Nanobody substitutions against an FCB group nucleotidyltransferase

A helical phenylalanine flanked by aspartates is the landmark of this site on a nucleotidyltransferase from the FCB group of bacteria. The binder is a nanobody of 113 residues. Every structure and outcome here comes from computational prediction, and none from the bench.

Target sequence, possibly a single domain: MNHGLTSHNLEVIGGILGTLAPKITQVDLFGSRSTGNYRPNSDVDILLHGNLNQEEIDRLWTLFHESNLPLSVDITSYELTHYAPLKAHMDRVRKTLFTQQELLDFQAETSSDSDFDTFVKKTAKRVQGEDK

Starting nanobody: QVQLQESGGGLVQAGGSLRLSCAASGNIFRLNPMGWYRQAPGKEREFVAAIRRYRPPRYADSVKGRFTISRDNAKNTVYLQMNSLKPEDTAVYYCASVRYDYWGQGTQVTVSS

In silico complex, binder last:
Amino acid sequence: MNHGLTSHNLEVIGGILGTLAPKITQVDLFGSRSTGNYRPNSDVDILLHGNLNQEEIDRLWTLFHESNLPLSVDITSYELTHYAPLKAHMDRVRKTLFTQQELLDFQAETSSDSDFDTFVKKTAKRVQGEDK
Amino acid sequence: QVQLQESGGGLVQAGGSLRLSCAASGNIFRLNPMGWYRQAPGKEREFVAAIRRYRPPRYADSVKGRFTISRDNAKNTVYLQMNSLKPEDTAVYYCASVRYDYWGQGTQVTVSS
Repeated sequence: MNHGLTSHNLEVIGGILGTLAPKITQVDLFGSRSTGNYRPNSDVDILLHGNLNQEEIDRLWTLFHESNLPLSVDITSYELTHYAPLKAHMDRVRKTLFTQQELLDFQAETSSDSDFDTFVKKTAKRVQGEDK
Repeated sequence: QVQLQESGGGLVQAGGSLRLSCAASGNIFRLNPMGWYRQAPGKEREFVAAIRRYRPPRYADSVKGRFTISRDNAKNTVYLQMNSLKPEDTAVYYCASVRYDYWGQGTQVTVSS
């Protein structure tokens, strides 16, 4: 996908969205960066899938505002969007930026060394993946 | 199909060195984090080393200073350089994509005294 975001941009975006990774099931782009019609300073229009409430969306806005990302990020919830023509438009243009598993990987990426050590040691005892 | 394939195990005398490789197929390599684990006969599987994409690697206390994990993103490969090997390092070594529960089939490392 040619969205014009750098690896550093993606690290910041994924790290912030990863704070809600269990609840976010997919992250899409749906604005100019999804269609390839963007400028270097174009907004990042993010469409979130998952069972998110407004307080969680507001927290994400705050985290992006407090970040050093030099781009404006616009966050929209797919499930909270009820106007059918807008939802149909989103479905036509959206392109997946991150899967849920990629967000969980970012969550591990941003964890403290202590939390990460706990996580990797816990994984040693996990039964190899389930058949489902 | 996503697979991890370990190689580089073998028999080595105490004080020796081995380098393990883990080749990833499919899209598995972009998974963070990647890790090495080991299981000795009669023991539970234990953590050895793990590497995130952008942060320094992490190690079990028993291998710090002797083992080095690294990754080559261009080759979709993770490495474990094992130096100053001891008989207690004898085990089957597994490569893993920690988040996705993908595991290799393992490679035997045997350190004789």

Residues are numbered sequentially along each chain, not by an antibody scheme. The phenylalanine is the target's F116. Each mutant carries one substitution in the nanobody and is compared with the working design, the best so far.

1. Problem: R55 in CDR2 hydrogen bonds to the backbone of target E109. What does R55→F do? Solution: Predicted binding is weaker, and the mutant has no reliable placement on the target. A nonpolar ring probably suits this polar, acidic edge poorly. R55 stays.

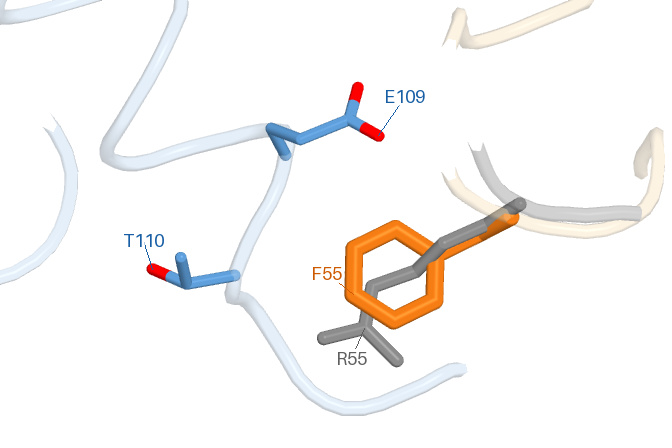
R55→F near target E109 and T110, with the old side chain gray, the new one orange and target residues blue. The close-ups each come from a single predicted structure, whose polar contacts are dashed; only those that persist from model to model count as bonds in the text.

2. Problem: R52 in CDR2 rests against target E109 and F116, hydrogen bonds to the S111 backbone and forms a salt bridge with D113. How does R52→M fare? Solution: It ranks far lower, and its position on the target becomes uncertain. Methionine offers a long, flexible chain but lacks arginine's charge and hydrogen bond donors, which this spot seems to need.

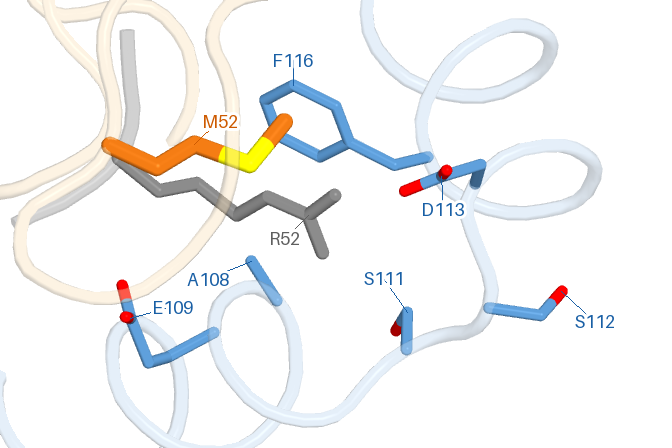
R52→M with target E109, S111, D113 and F116.

3. Problem: R53 in CDR2 makes a backbone hydrogen bond to target E109. What follows from R53→S? Solution: Predicted binding is essentially unchanged, so R53 is retained. Serine makes the same bond, and binder L31 gains contact with target F106. A main-chain bond plausibly survives because it does not require the arginine side chain.

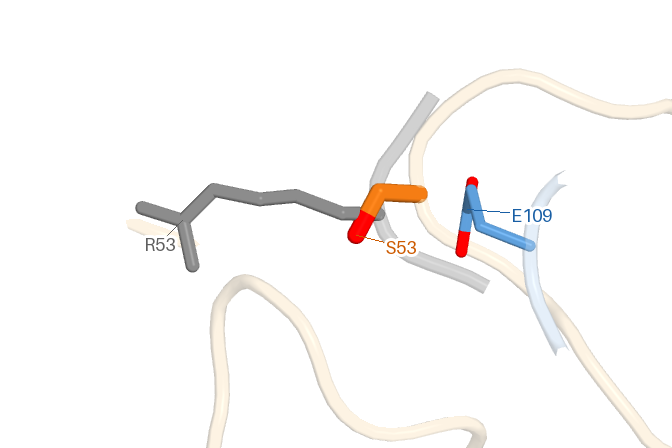
R53→S beside target E109.

4. Problem: P33 in CDR1 lies against target F116. Where does P33→R rank? Solution: It ranks lower, with no dependable pose to inspect. Proline is compact and stiffens the loop, and a long, charged replacement may fit badly against the aromatic ring, even with acidic residues nearby.

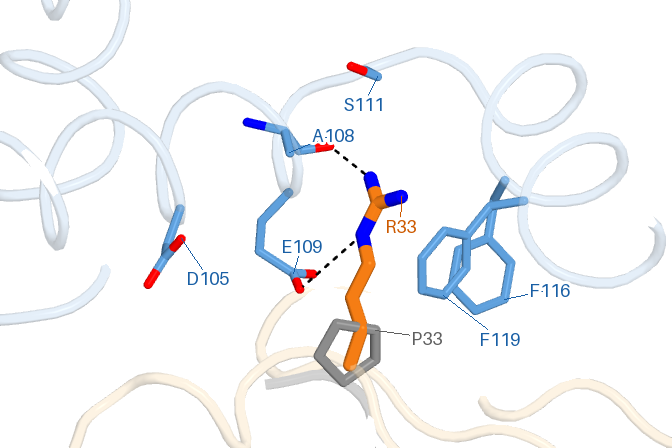
P33→R among target D105, A108, E109, F116 and F119.

5. Problem: D101 in CDR3 sits against target R126. What is the effect of D101→W? Solution: The ranking holds about level, and D101 stays. Tryptophan touches target T123, R126 and K132, but this wider contact, toward the end of the target chain, apparently brings no net benefit.

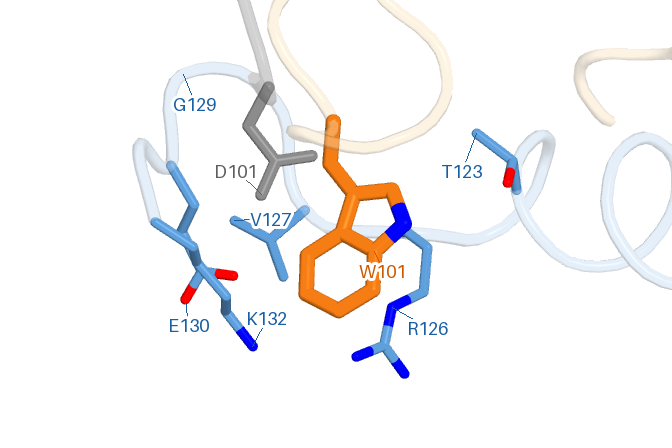
D101→W with target T123, R126 and K132.

6. Problem: Y100 in CDR3 leans on target Q101. What happens with Y100→S? Solution: Predicted binding is much stronger, and this mutant becomes the working design. Serine contacts target Q101 and E102 and hydrogen bonds to D105 through both backbone and side chain. Binder P33 now reaches target D105, A108 and E109, while binder F47 and V98 lose target K121 and T123, respectively. Removing the bulky ring probably lets the loop settle closer to the helix, where a small hydroxyl can pair with the aspartate.

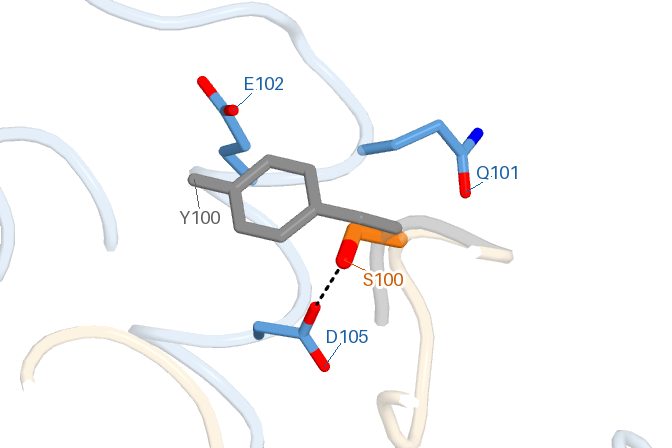
Y100→S with target Q101, E102 and D105.

7. Problem: In the design carrying S100, binder D101 both touches target R126 and forms a salt bridge with it. How does D101→W compare here? Solution: There is no real change in predicted binding, and the working design stands. Tryptophan rests on target Q101 and R126, and that packing may offset the lost charge pair.

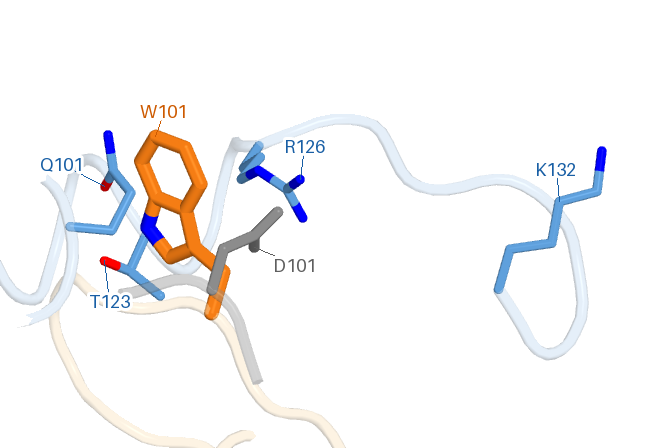
D101→W with target Q101, T123, R126 and K132.

8. Problem: R99 in CDR3 lies across target L104, D105, A108 and F119, with a backbone hydrogen bond to D105 and another hydrogen bond to Q107. What does R99→Y bring? Solution: The mutant ranks far lower. Tyrosine keeps the packing on L104, D105 and F119 but loses A108 and the hydrogen bonds, and binder S100 loses its backbone bond to D105. A rigid ring probably cannot follow arginine's path along the helix while also reaching a polar partner.

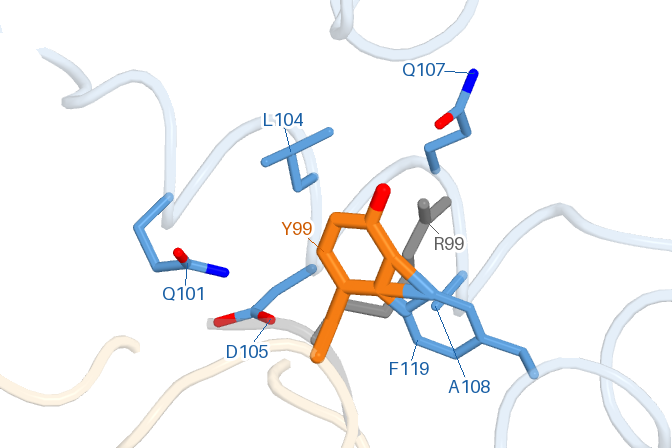
R99→Y among target L104, D105, Q107, A108 and F119.

9. Problem: V98 in CDR3 nestles against target F116, F119 and V120 and makes a backbone hydrogen bond to T123. What comes of V98→L? Solution: Predicted binding is much weaker. Of that hydrophobic patch, leucine touches only F119, and its backbone bond shifts to target R126. Binder P33 loses target A108 and E109, and binder R53 loses a salt bridge with target E11. The longer side chain seems to displace the nanobody from a snug fit.

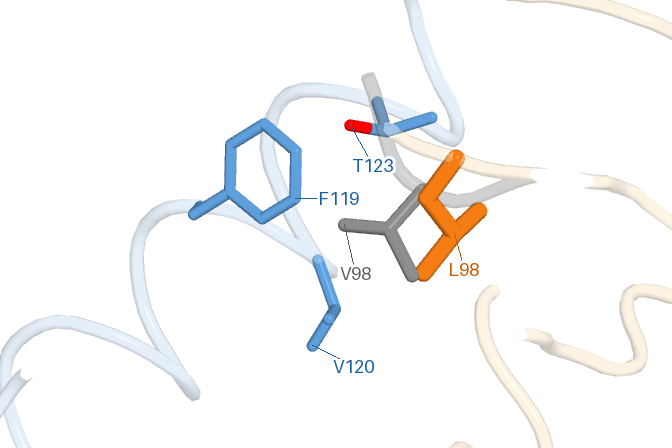
V98→L with target F119, V120 and T123.

10. Problem: R55 in CDR2 now hydrogen bonds to the backbone of target T110 and S111. How does R55→Q rank? Solution: It ranks about the same and is not carried forward. Glutamine only grazes target E109, while binder I28 and L31 gain contact with target E102 and E11, respectively. The charge at 55 appears dispensable here, and together with the phenylalanine result this suggests that a polar side chain is enough.

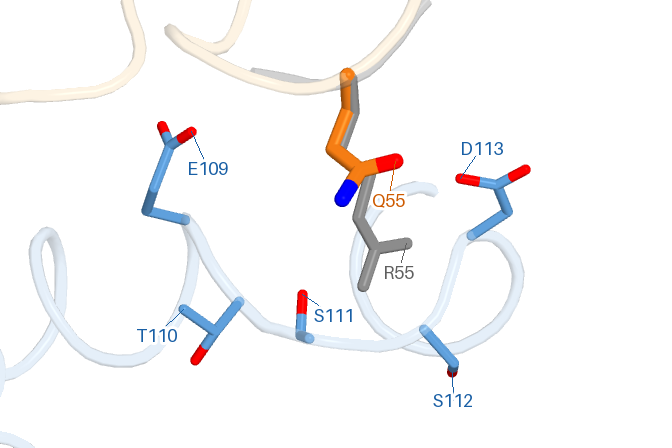
R55→Q near target E109, T110 and S111.

11. Problem: I28 in CDR1 has no consistent contact with the target. What does I28→F change? Solution: Predicted binding is stronger, and F28 joins S100 in the working design. The ring lies against target E102, D105 and F106. Binder N32 now touches F106 and hydrogen bonds to its backbone, and binder L31 meets target E11. The larger, flat side chain likely spans a gap that isoleucine leaves open and steadies CDR1 on the helix.

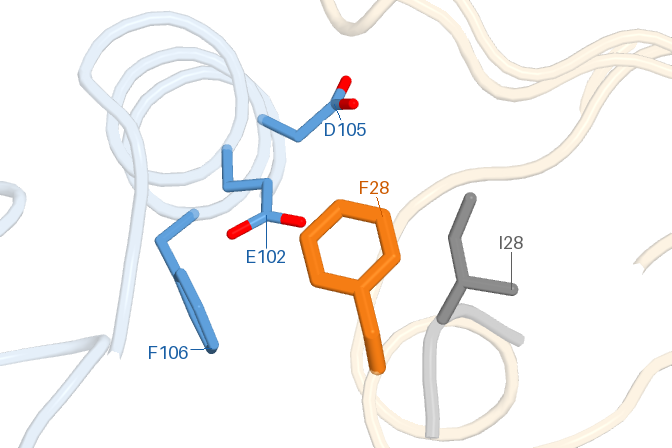
I28→F with target E102, D105 and F106.

12. Problem: With F28 and S100 in place, binder D101 forms a salt bridge with target R126. What does D101→W do in this setting? Solution: This mutant ranks far lower. Tryptophan contacts target Q101, L104 and R126 and makes a main-chain hydrogen bond with G129. However, binder F28 loses target D105, binder N32 loses its bond to target F106, and binder S100 loses target Q101. Losing the salt bridge is tolerated in mutant 7, so the likelier cause is a shift that unsettles the newer CDR1 contacts. A neutral substitution need not stay neutral as a design changes.

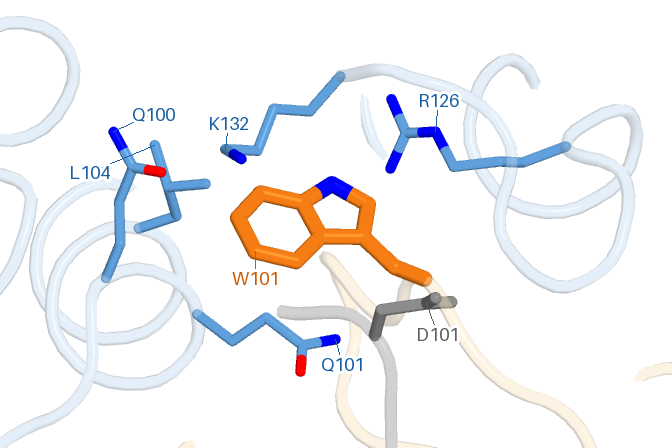
D101→W with target Q101, L104 and R126.

13. Problem: S97 in CDR3 only brushes target D105 and T123. How does S97→H fare? Solution: Predicted binding is weaker. Histidine makes just faint contact with those residues and target Q101. Binder F28 loses target D105 and F106, and binder R99 comes close to the like charge of target R126. The added bulk probably rearranges the loops without earning a firm contact of its own.

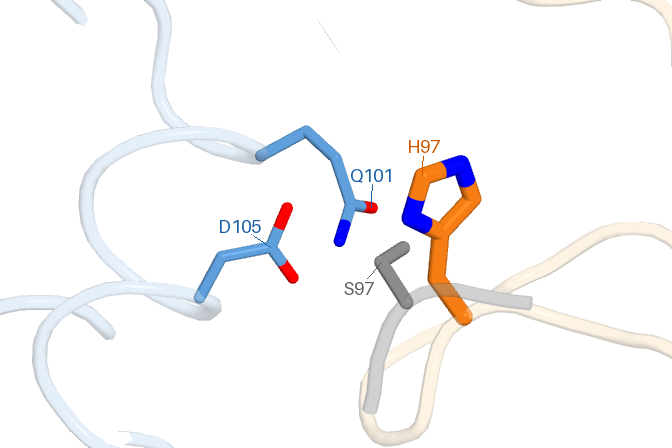
S97→H near target Q101 and D105.

14. Problem: Y54 in CDR2 hydrogen bonds to target E11 and, through its backbone, to E109. What results from Y54→W? Solution: The ranking falls sharply. Tryptophan keeps the backbone bond but loses E11, while binder F28 comes away from target D105 and F106, and binder L31 from target L10. Tyrosine's hydroxyl likely tethers the loop to E11 in a way the larger ring cannot reproduce.

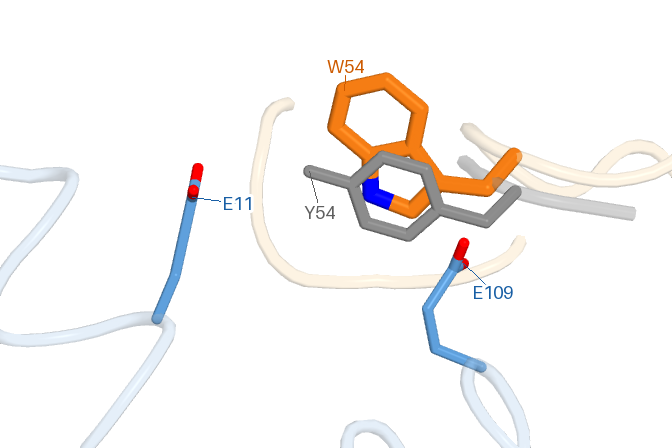
Y54→W with target E11 and E109.

15. Problem: Y102 in CDR3 rests on target E102 and hydrogen bonds to it. What is the outcome of Y102→R? Solution: It ranks lower. Arginine does not pair with the glutamate and merely skims target Q128 and G129. Binder S97, R99 and S100 gain hydrogen bonds, but binder F28 loses target D105 and F106. The tyrosine ring may help hold this side of the interface in place, which an opposite charge does not guarantee.

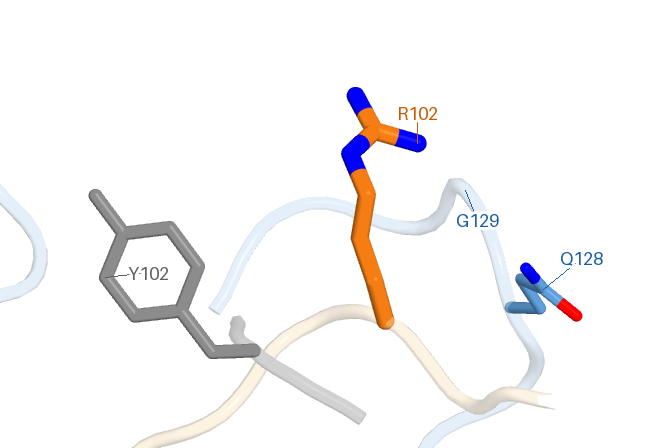
Y102→R near target Q128 and G129.

16. Problem: Y54 in CDR2 links target E11 and E109 through hydrogen bonds. What does Y54→T do? Solution: Predicted binding is weaker. Threonine keeps the backbone bond to E109 and adds a side-chain bond to it, but loses E11. Binder F28 and N32 no longer pack against target F106. As with tryptophan, the missing E11 bond is a plausible cause, since threonine's hydroxyl probably cannot reach that far.

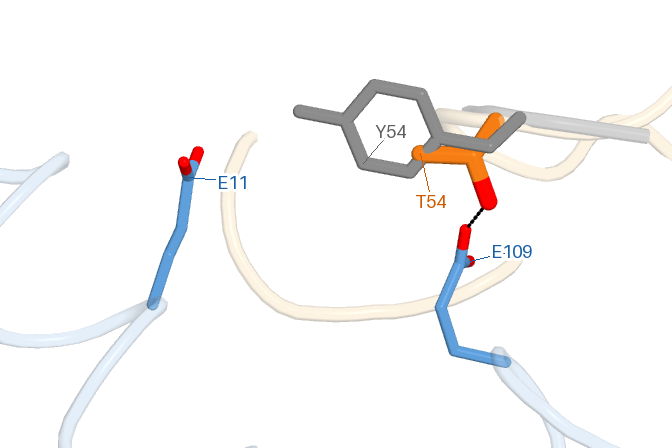
Y54→T with target E11 and E109.

17. Problem: V98 in CDR3 fits against target F116, F119 and V120, with backbone hydrogen bonds to D105 and T123. Where does V98→I rank? Solution: It ranks lower. Isoleucine preserves the hydrophobic contacts and the T123 bond but loses the D105 bond, and binder Y102 no longer packs on target E102. Its valine-like branching may explain why it costs less than leucine, but the extra carbon still seems too much.

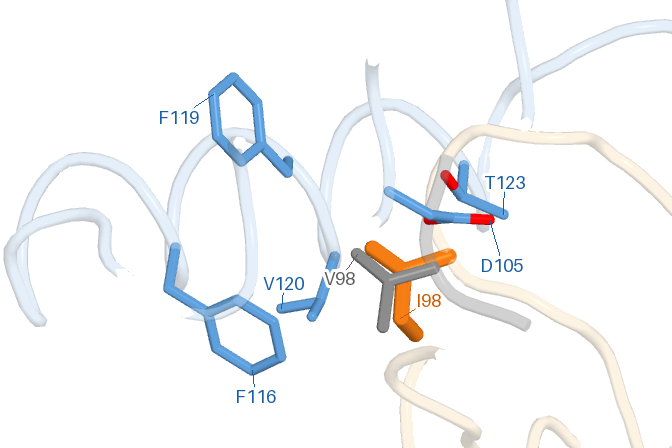
V98→I among target D105, F116, F119, V120 and T123.

The best design overall is I28→F + Y100→S. It ranks far higher than the starting nanobody, and its interface is predicted with confidence.

Final sequence: QVQLQESGGGLVQAGGSLRLSCAASGNFFRLNPMGWYRQAPGKEREFVAAIRRYRPPRYADSVKGRFTISRDNAKNTVYLQMNSLKPEDTAVYYCASVRSDYWGQGTQVTVSS

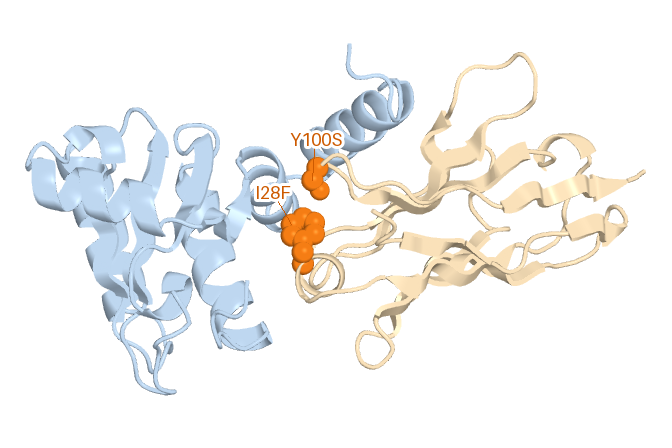
The final complex, with the target pale blue, the nanobody pale orange and the side chains of F28 and S100 as orange spheres.

The predictions favor a binder that fits the target's hydrophobic patch closely and hydrogen bonds to the acidic residues around it. Against target F116, F119 and V120, they favor valine at binder position 98, with a compact proline at 33 beside F116. Along the target's E102 to F106 stretch, they favor an aromatic ring at binder position 28, a small hydroxyl at 100 to meet D105, and tyrosine at 102. Arginine is preferred at binder positions 52 and 99, where it combines packing with bonds to target D113 and Q107, respectively. Binder position 54 is best served by tyrosine, whose hydroxyl reaches target E11.

Binder positions 53 and 55 each tolerate the polar replacement tried, and the framework contacts along target V120 to R126 remain untested. The changes to avoid are extra bulk at binder positions 33, 97 and 98, a nonpolar ring at 55, loss of arginine at 52 or 99, and tryptophan at 101 once F28 is present. Several lower-ranked mutants also loosen F28's contact with the target, so each substitution is best judged across the whole predicted interface.